The target is small ribosomal subunit protein uS10 from Protostomia.

Target sequence: MASISDKPEKPSEAQENKIRVKMTSQNVQSLEKVSSDLIEAAHKIGIAIKGPARLPTKTLRITTRKTPCGEGSKTWDHFQMRIHKRVLNMLCPANMIKEITHIYISPDVNVEVTML

Starting minibinder, 72 residues: GKYYKIQVVVIKNKNGEYEIHVYLYDKNGNFLNGFEISDDVKEQLKDFVEDFSPKEITFIFKQFLKKLDDDD

Predicted complex (target, then binder):
Amino acid sequence: MASISDKPEKPSEAQENKIRVKMTSQNVQSLEKVSSDLIEAAHKIGIAIKGPARLPTKTLRITTRKTPCGEGSKTWDHFQMRIHKRVLNMLCPANMIKEITHIYISPDVNVEVTML
Amino acid sequence: GKYYKIQVVVIKNKNGEYEIHVYLYDKNGNFLNGFEISDDVKEQLKDFVEDFSPKEITFIFKQFLKKLDDDD
């Protein structure tokens, strides 16, 4: 036998998980603030972090009918939204996730945490 | 006017196309208004769903509706 039949992969005893934090906002300044605060929190705890990865800005063009409070409902109106997103990857124990995300997050920013 | 509850519903119609309906409610749960968003947004959403989750998309539309309310 060329190998001893041992698996090259062993279970981790460090209990660290690969964590992905996605941050989405229309406000770049708020997004940068939240991203910076998360990175700083991770550094204080000594957690390994990769990022931020910046996704290309997506422009969403939305055409709607105006509400009854405005011009009549038969008129279409055109809006443009720029959507910014950043991703942080972390290696941390699951119990530390709450502490890292226990920062102030601006209402303009959506934060989504995924365990990989 | 102030909205207290915003519901975003994405429906796949008979032609296989997505329709986006937004329903607005007051603080008592009464229906106030609704919008249908045009077909060109559906094509943009196909590209969008590759990069964004349903929760992120819902958040984005909530921010958009706040912008509409401010433009009153």

All structures and binding outcomes here are computed predictions, not measurements.

Variant 1 edits binder Val41 to Ala, in helix 1. The parent, meaning the best design so far, is the starting sequence, which has no reliable placement on the target and so no contacts to assign. The predicted outcome against this parent is a wash. The binder remains unplaced, and Val41 stays.

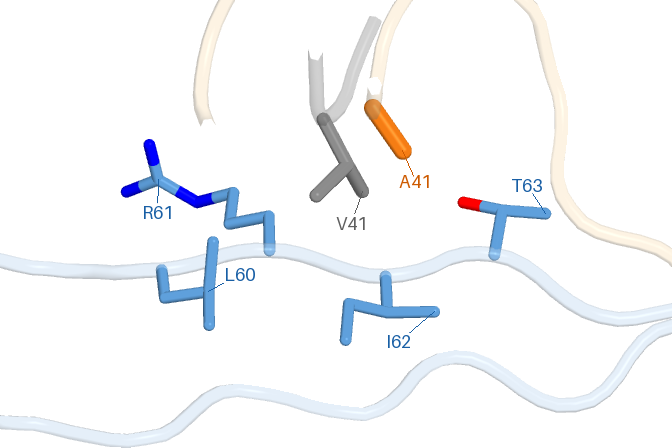
Val41 to Ala, with the old side chain gray, the new one orange, and target Leu60, Arg61, Ile62 and Thr63 blue. Only one of the repeated predictions is pictured each time, with dashes for its possible hydrogen bonds; the description keeps to bonds found in a majority of the models.

Variant 2 edits binder Glu36 to Asn, a strand 3 position with no assignable partner. Placed in the parent, the edit leaves predicted binding where it was. No dependable interface emerges, and Glu36 stays.

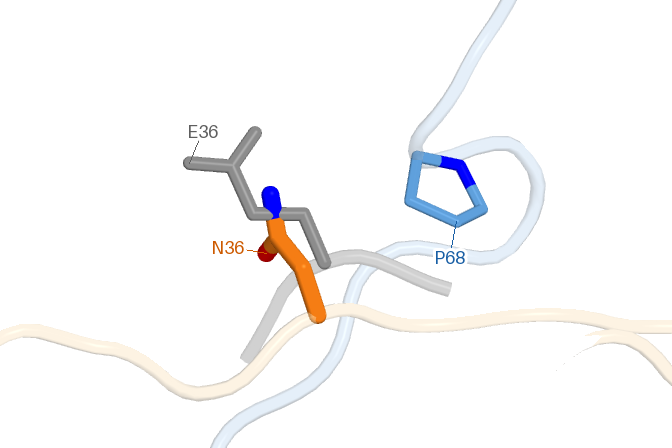
Glu36 to Asn, with target Pro68.

Variant 3 edits binder Glu56 to His, in helix 2, where contacts are likewise unknown. Compared with the parent, it produces looser predicted binding. Neither complex is certain enough to show why.

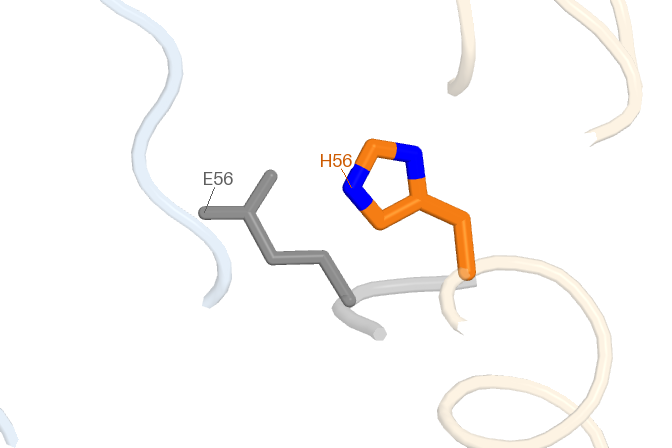
Glu56 to His, with the old binder overlaid on the new pose and no target residue near enough to draw.

Variant 4 edits binder Phe35 to Tyr, in strand 3, again without known contacts. Predicted affinity roughly matches the parent's. The added hydroxyl does not settle the binder's position and is not kept.

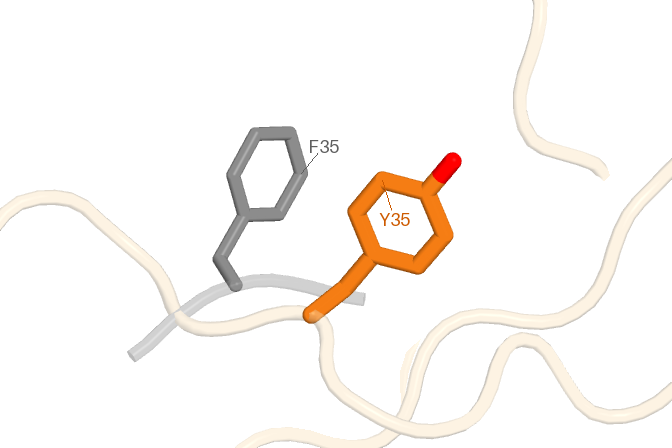
Phe35 to Tyr, with the binders overlaid and no target residue in drawing range.

Variant 5 combines binder edits Asn33 to Met in a loop, Glu36 to Pro in strand 3, Phe48 to Trp in helix 1 and Glu56 to Asn in helix 2. None of the old residues has a defined partner. With these edits, the complex is expected to be less stable. Placement stays uncertain. Proline may disturb the strand, but no edit can be singled out.

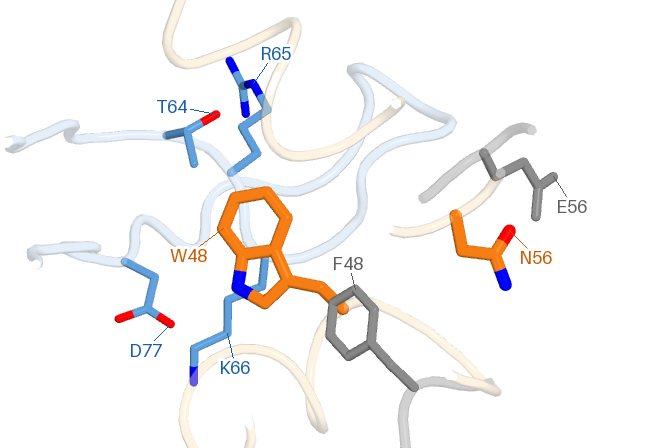
Phe48 to Trp and Glu56 to Asn in overlay, with target Thr64, Arg65, Lys66 and Asp77.

Variant 6 edits Phe59 to Met, in helix 2 of the still unplaced binder. I'd call it a loser for predicted binding. There are no trustworthy contacts to explain the loss.

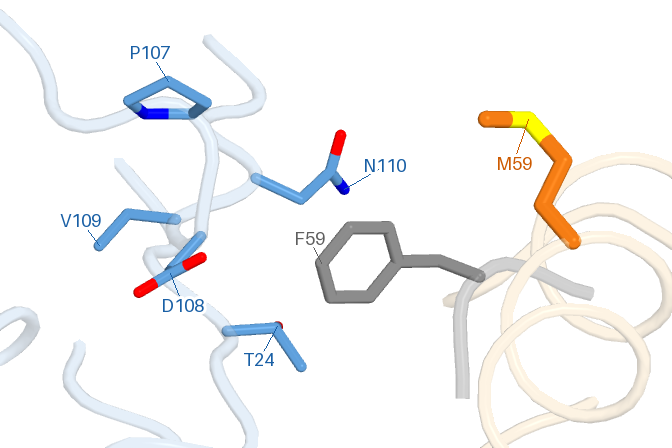
Phe59 to Met, with target Thr24 and Pro107 through Asn110.

Variant 7 edits binder Ile37 to Phe, a strand 3 position with no established contacts. The predicted outcome against the parent is a gain. The binder now has a credible pose, with Phe37 against target Ile62 and Thr64. The larger ring probably covers this strand surface better than isoleucine can. This becomes the parent.

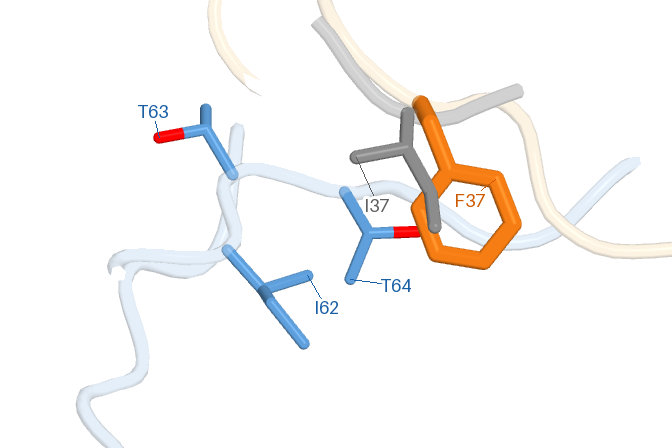
Ile37 to Phe, with target Ile62, Thr63 and Thr64.

Variant 8 edits binder Ser38 to Leu. This loop serine rests on target Thr63, and their backbones share a hydrogen bond. The edit shifts predicted binding unfavorably, and the pose becomes uncertain again. Leucine may be too bulky to let the backbones meet.

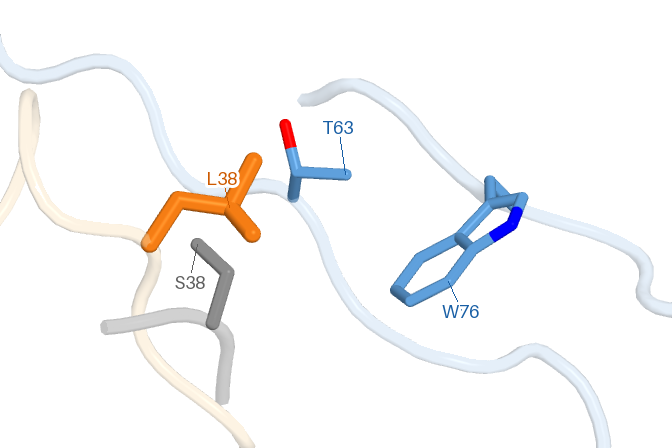
Ser38 to Leu, with target Thr63 and Trp76.

Variant 9 edits binder Phe37 to Tyr, altering the ring that lies on target Ile62 and Thr64. Compared with the parent, it produces far looser predicted binding. No reliable pose survives. The only addition is a hydroxyl, which may crowd the site or be buried without a partner.

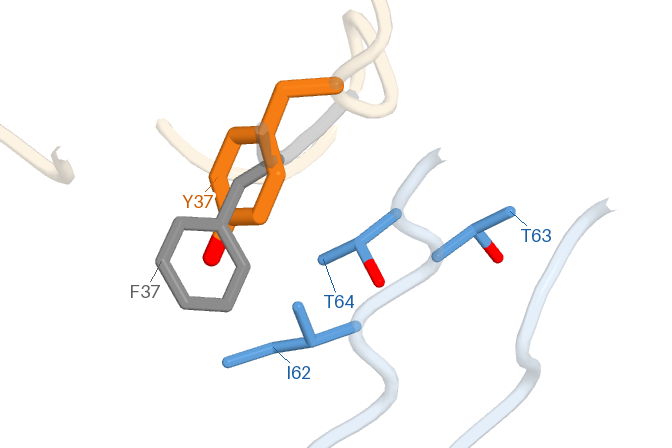
Phe37 to Tyr, with target Ile62, Thr63 and Thr64.

Variant 10 edits binder Phe35 to Leu, replacing a ring that leans on target Lys66. Predicted affinity increases over the parent. Leu35 makes no consistent contact, but binder Leu45 now meets target Leu60, and binder Asp47 gains a backbone hydrogen bond with target Lys58. The smaller residue may let helix 1 seat better. The edit is carried forward.

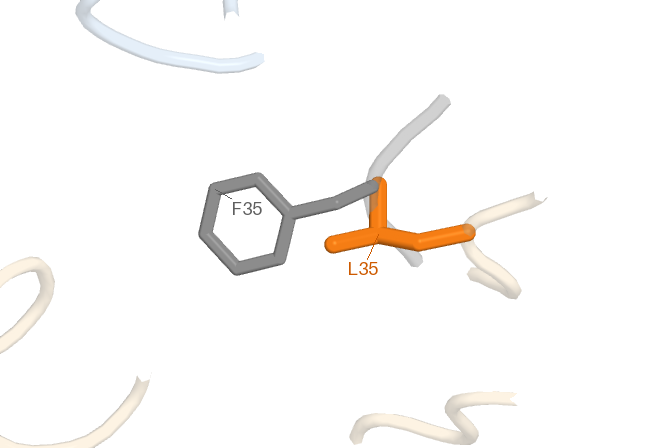
Phe35 to Leu in overlay, with no target residue close enough to draw.

Variant 11 edits binder Leu45 to Trp, where helix 1 touches target Leu60. With this edit, the complex is expected to be about as stable as before. Trp45 finds no lasting partner, and helix 1 loses contacts with target Lys58, Leu60 and Ile83. Meanwhile, binder Tyr3 and Asn33 reach target Lys66, and binder Gly34 pairs with the backbone of target Thr67. The changes appear to cancel, and Leu45 stays.

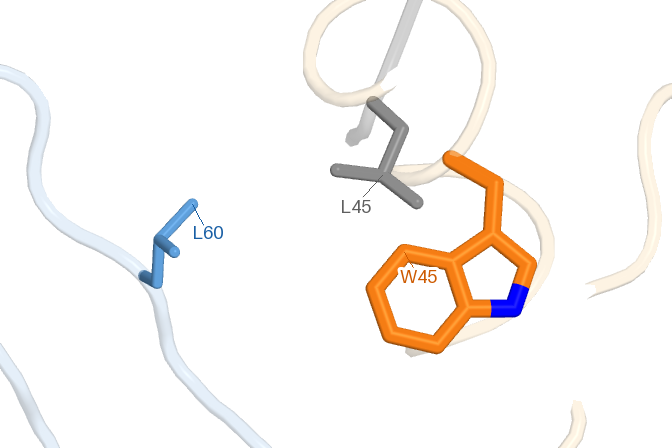
Leu45 to Trp, with target Leu60.

Variant 12 edits binder Asn33 to Asp, a loop position with no persistent contact in the parent. I'd call it a winner for predicted binding. Asp33 lies against target Lys66, plausibly drawn by the opposite charge. Binder Tyr3 hydrogen bonds to that lysine, and binder Gly34 pairs with the backbone of target Thr67. These gains seem to outweigh bringing binder Lys2 near the same positive lysine. This is the new parent.

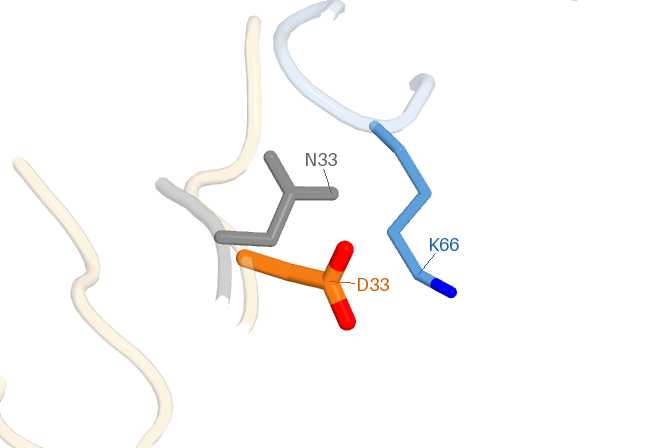
Asn33 to Asp in overlay, with target Lys66.

Variant 13 edits binder Asp51 to Gln, in helix 1. The aspartate forms a salt bridge with target Lys58 and a backbone hydrogen bond with target Lys85. The predicted outcome against the parent is a loss. Gln51 only grazes those lysines, and binder Asp47 loses its bond with target Lys58. This basic patch probably needs the negative charge.

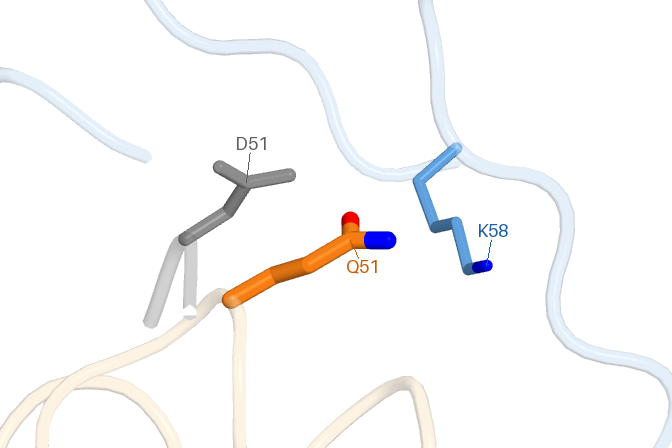
Asp51 to Gln, with target Lys58.

Variant 14 combines binder edits Ile6 to Thr in strand 1, Asp33 to Pro and Gly34 to Lys in the loop, and Asp71 to Asn in helix 2. Asp33 touches target Lys66, Gly34 bonds to target Thr67, and the others lack regular partners. Together, the edits shift predicted binding favorably.

Lys34 keeps the backbone bonds, Pro33 just brushes target Thr67, and Thr6 and Asn71 remain unengaged. Binder Tyr3 loses its bond to target Lys66, while binder Glu56 and Ile60 stop packing against target Glu112 and Thr24, respectively. The contacts do not explain the gain, and no edit is isolated. All four are carried forward.

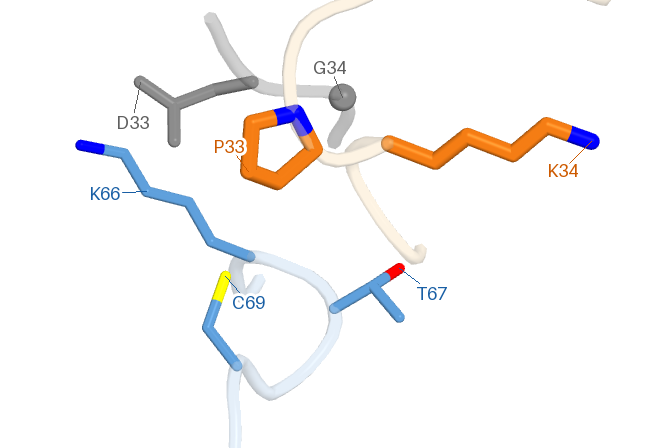
Gly34 to Lys and Asp33 to Pro, with target Lys66, Thr67 and Cys69.

Variant 15 edits binder Leu35 to Arg. In the current parent, the leucine rests against target Lys66. The edit produces far looser predicted binding. Arg35 contacts target Arg65 and Lys66 and forms a salt bridge with target Asp77, but binder Ser38 and Ile60 come off target Trp76 and Met81, respectively. The bridge apparently cannot repay the lost packing and the added positive charge among basic residues.

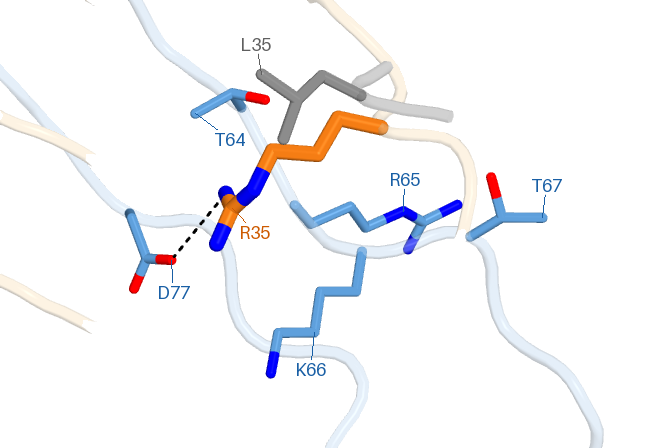
Leu35 to Arg, with target Thr64 through Thr67 and Asp77.

Variant 16 edits binder Phe31 to Leu, a loop position with no sustained target contact. Predicted affinity is about level with the parent's. Leu31 is equally unengaged, which probably explains the indifference. Phe31 stays.

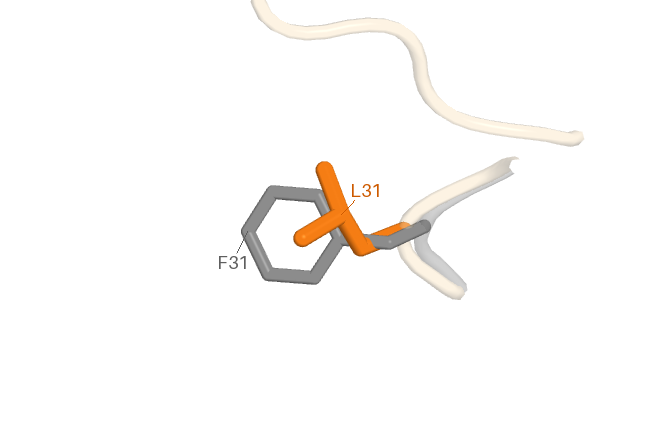
Phe31 to Leu, with no target residue near enough to show.

Variant 17 edits binder Phe59 to Ser, removing a helix 2 ring that spans target Asp108, Val109 and Asn110. With this edit, the complex is expected to be less stable. Of these, Ser59 reaches only Asn110. A new hydrogen bond from binder Gln63 to target Gln26 seems too little to replace the ring's coverage.

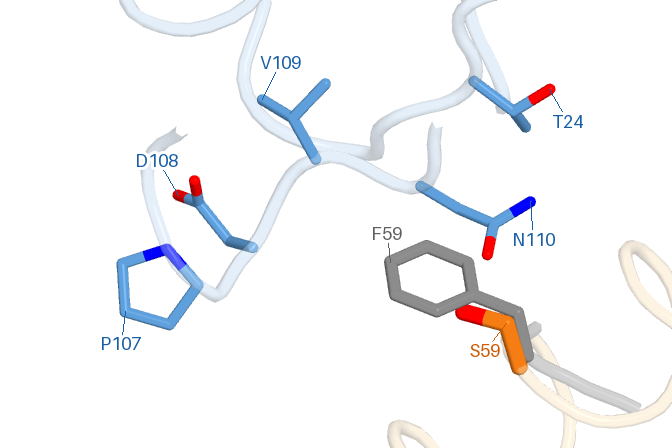
Phe59 to Ser, with target Thr24 and Pro107 through Asn110.

Variant 18 combines binder edits Phe37 to Ile, Phe52 to Tyr, Phe59 to Asp and Phe61 to Ile. Phe37 covers target Ile62 and Thr64, and loop residue Phe52 covers target Lys58, Ile83 and Lys85. In helix 2, Phe59 meets target Asp108 through Asn110, and Phe61 meets target Leu60 and Ile62. I'd call the set a heavy loser for predicted binding.

Tyr52 keeps its partners, but both isoleucines only skim the surface, and Asp59 retains just target Asn110. Binder Leu35 and Phe64 gain contact with target Thr64, while binder Glu36 loses its bond there. Binder Ser38 leaves target Trp76, and binder Asp51 loses its salt bridge. Reduced aromatic packing is a likely cause, though the edits cannot be separated.

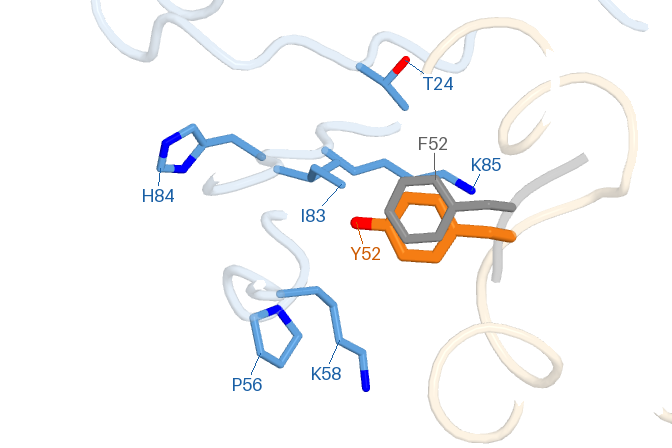
Phe52 to Tyr, with target residues including Lys58, Ile83 and Lys85.

Variant 19 edits binder Asp40 to Trp, where helix 1 lightly brushes target Arg61. The predicted outcome against the parent is a large loss. Trp40 settles against that arginine, but binder Lys34 loses its backbone pairing with target Thr67 and binder Ser38 its packing against target Thr63. Binder Lys2 also leaves target Lys66. The bulky ring may lever the paired strands apart.

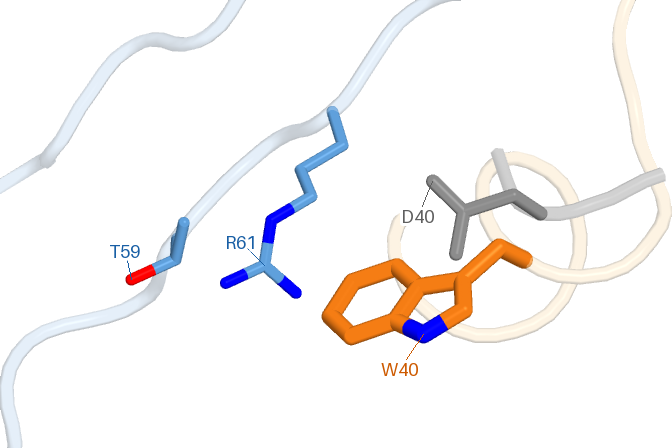
Asp40 to Trp in overlay, with target Thr59 and Arg61.

The best design is variant 14, which has a confidently modelled interface and is predicted to bind far better than the start. Its net edits are Ile6 to Thr, Asn33 to Pro, Gly34 to Lys, Phe35 to Leu, Ile37 to Phe and Asp71 to Asn.

Final sequence: GKYYKTQVVVIKNKNGEYEIHVYLYDKNGNFLPKLEFSDDVKEQLKDFVEDFSPKEITFIFKQFLKKLDDND

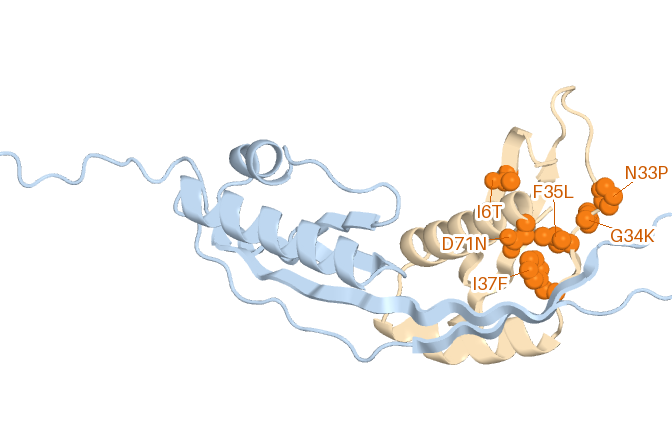
The final complex, with the target pale blue, the binder pale orange and side chains that differ from the start as orange spheres.

The predictions favor a binder that runs a strand alongside the target's, pairing the backbones of binder positions 34, 36 and 38 with target Thr67, Arg65 and Thr63. On the binder, they prefer Phe over Ile or Tyr at 37, small Ser over Leu at 38, and Leu over Phe or Arg at 35.

They also favor broad nonpolar packing. Binder Phe48, Phe52, Ile60, Phe61, Phe64 and Leu68 cover the surface formed by target Leu60, Ile62, Phe79, Met81 and Ile83, while binder Phe59 spans target Asp108 through Asn110. Acidic side chains suit the surrounding basic residues: binder Glu36, Asp51, Glu56 and Asp72 pair with target Arg65, Lys58, Lys85 and Lys66, respectively, with the most direct support for Asp51.

The predictions disfavor shrinking the rings at binder positions 37 and 59, neutralizing Asp51, or placing a bulky Trp at 40. A new local contact appears to be a poor trade when it costs backbone pairing or packing elsewhere.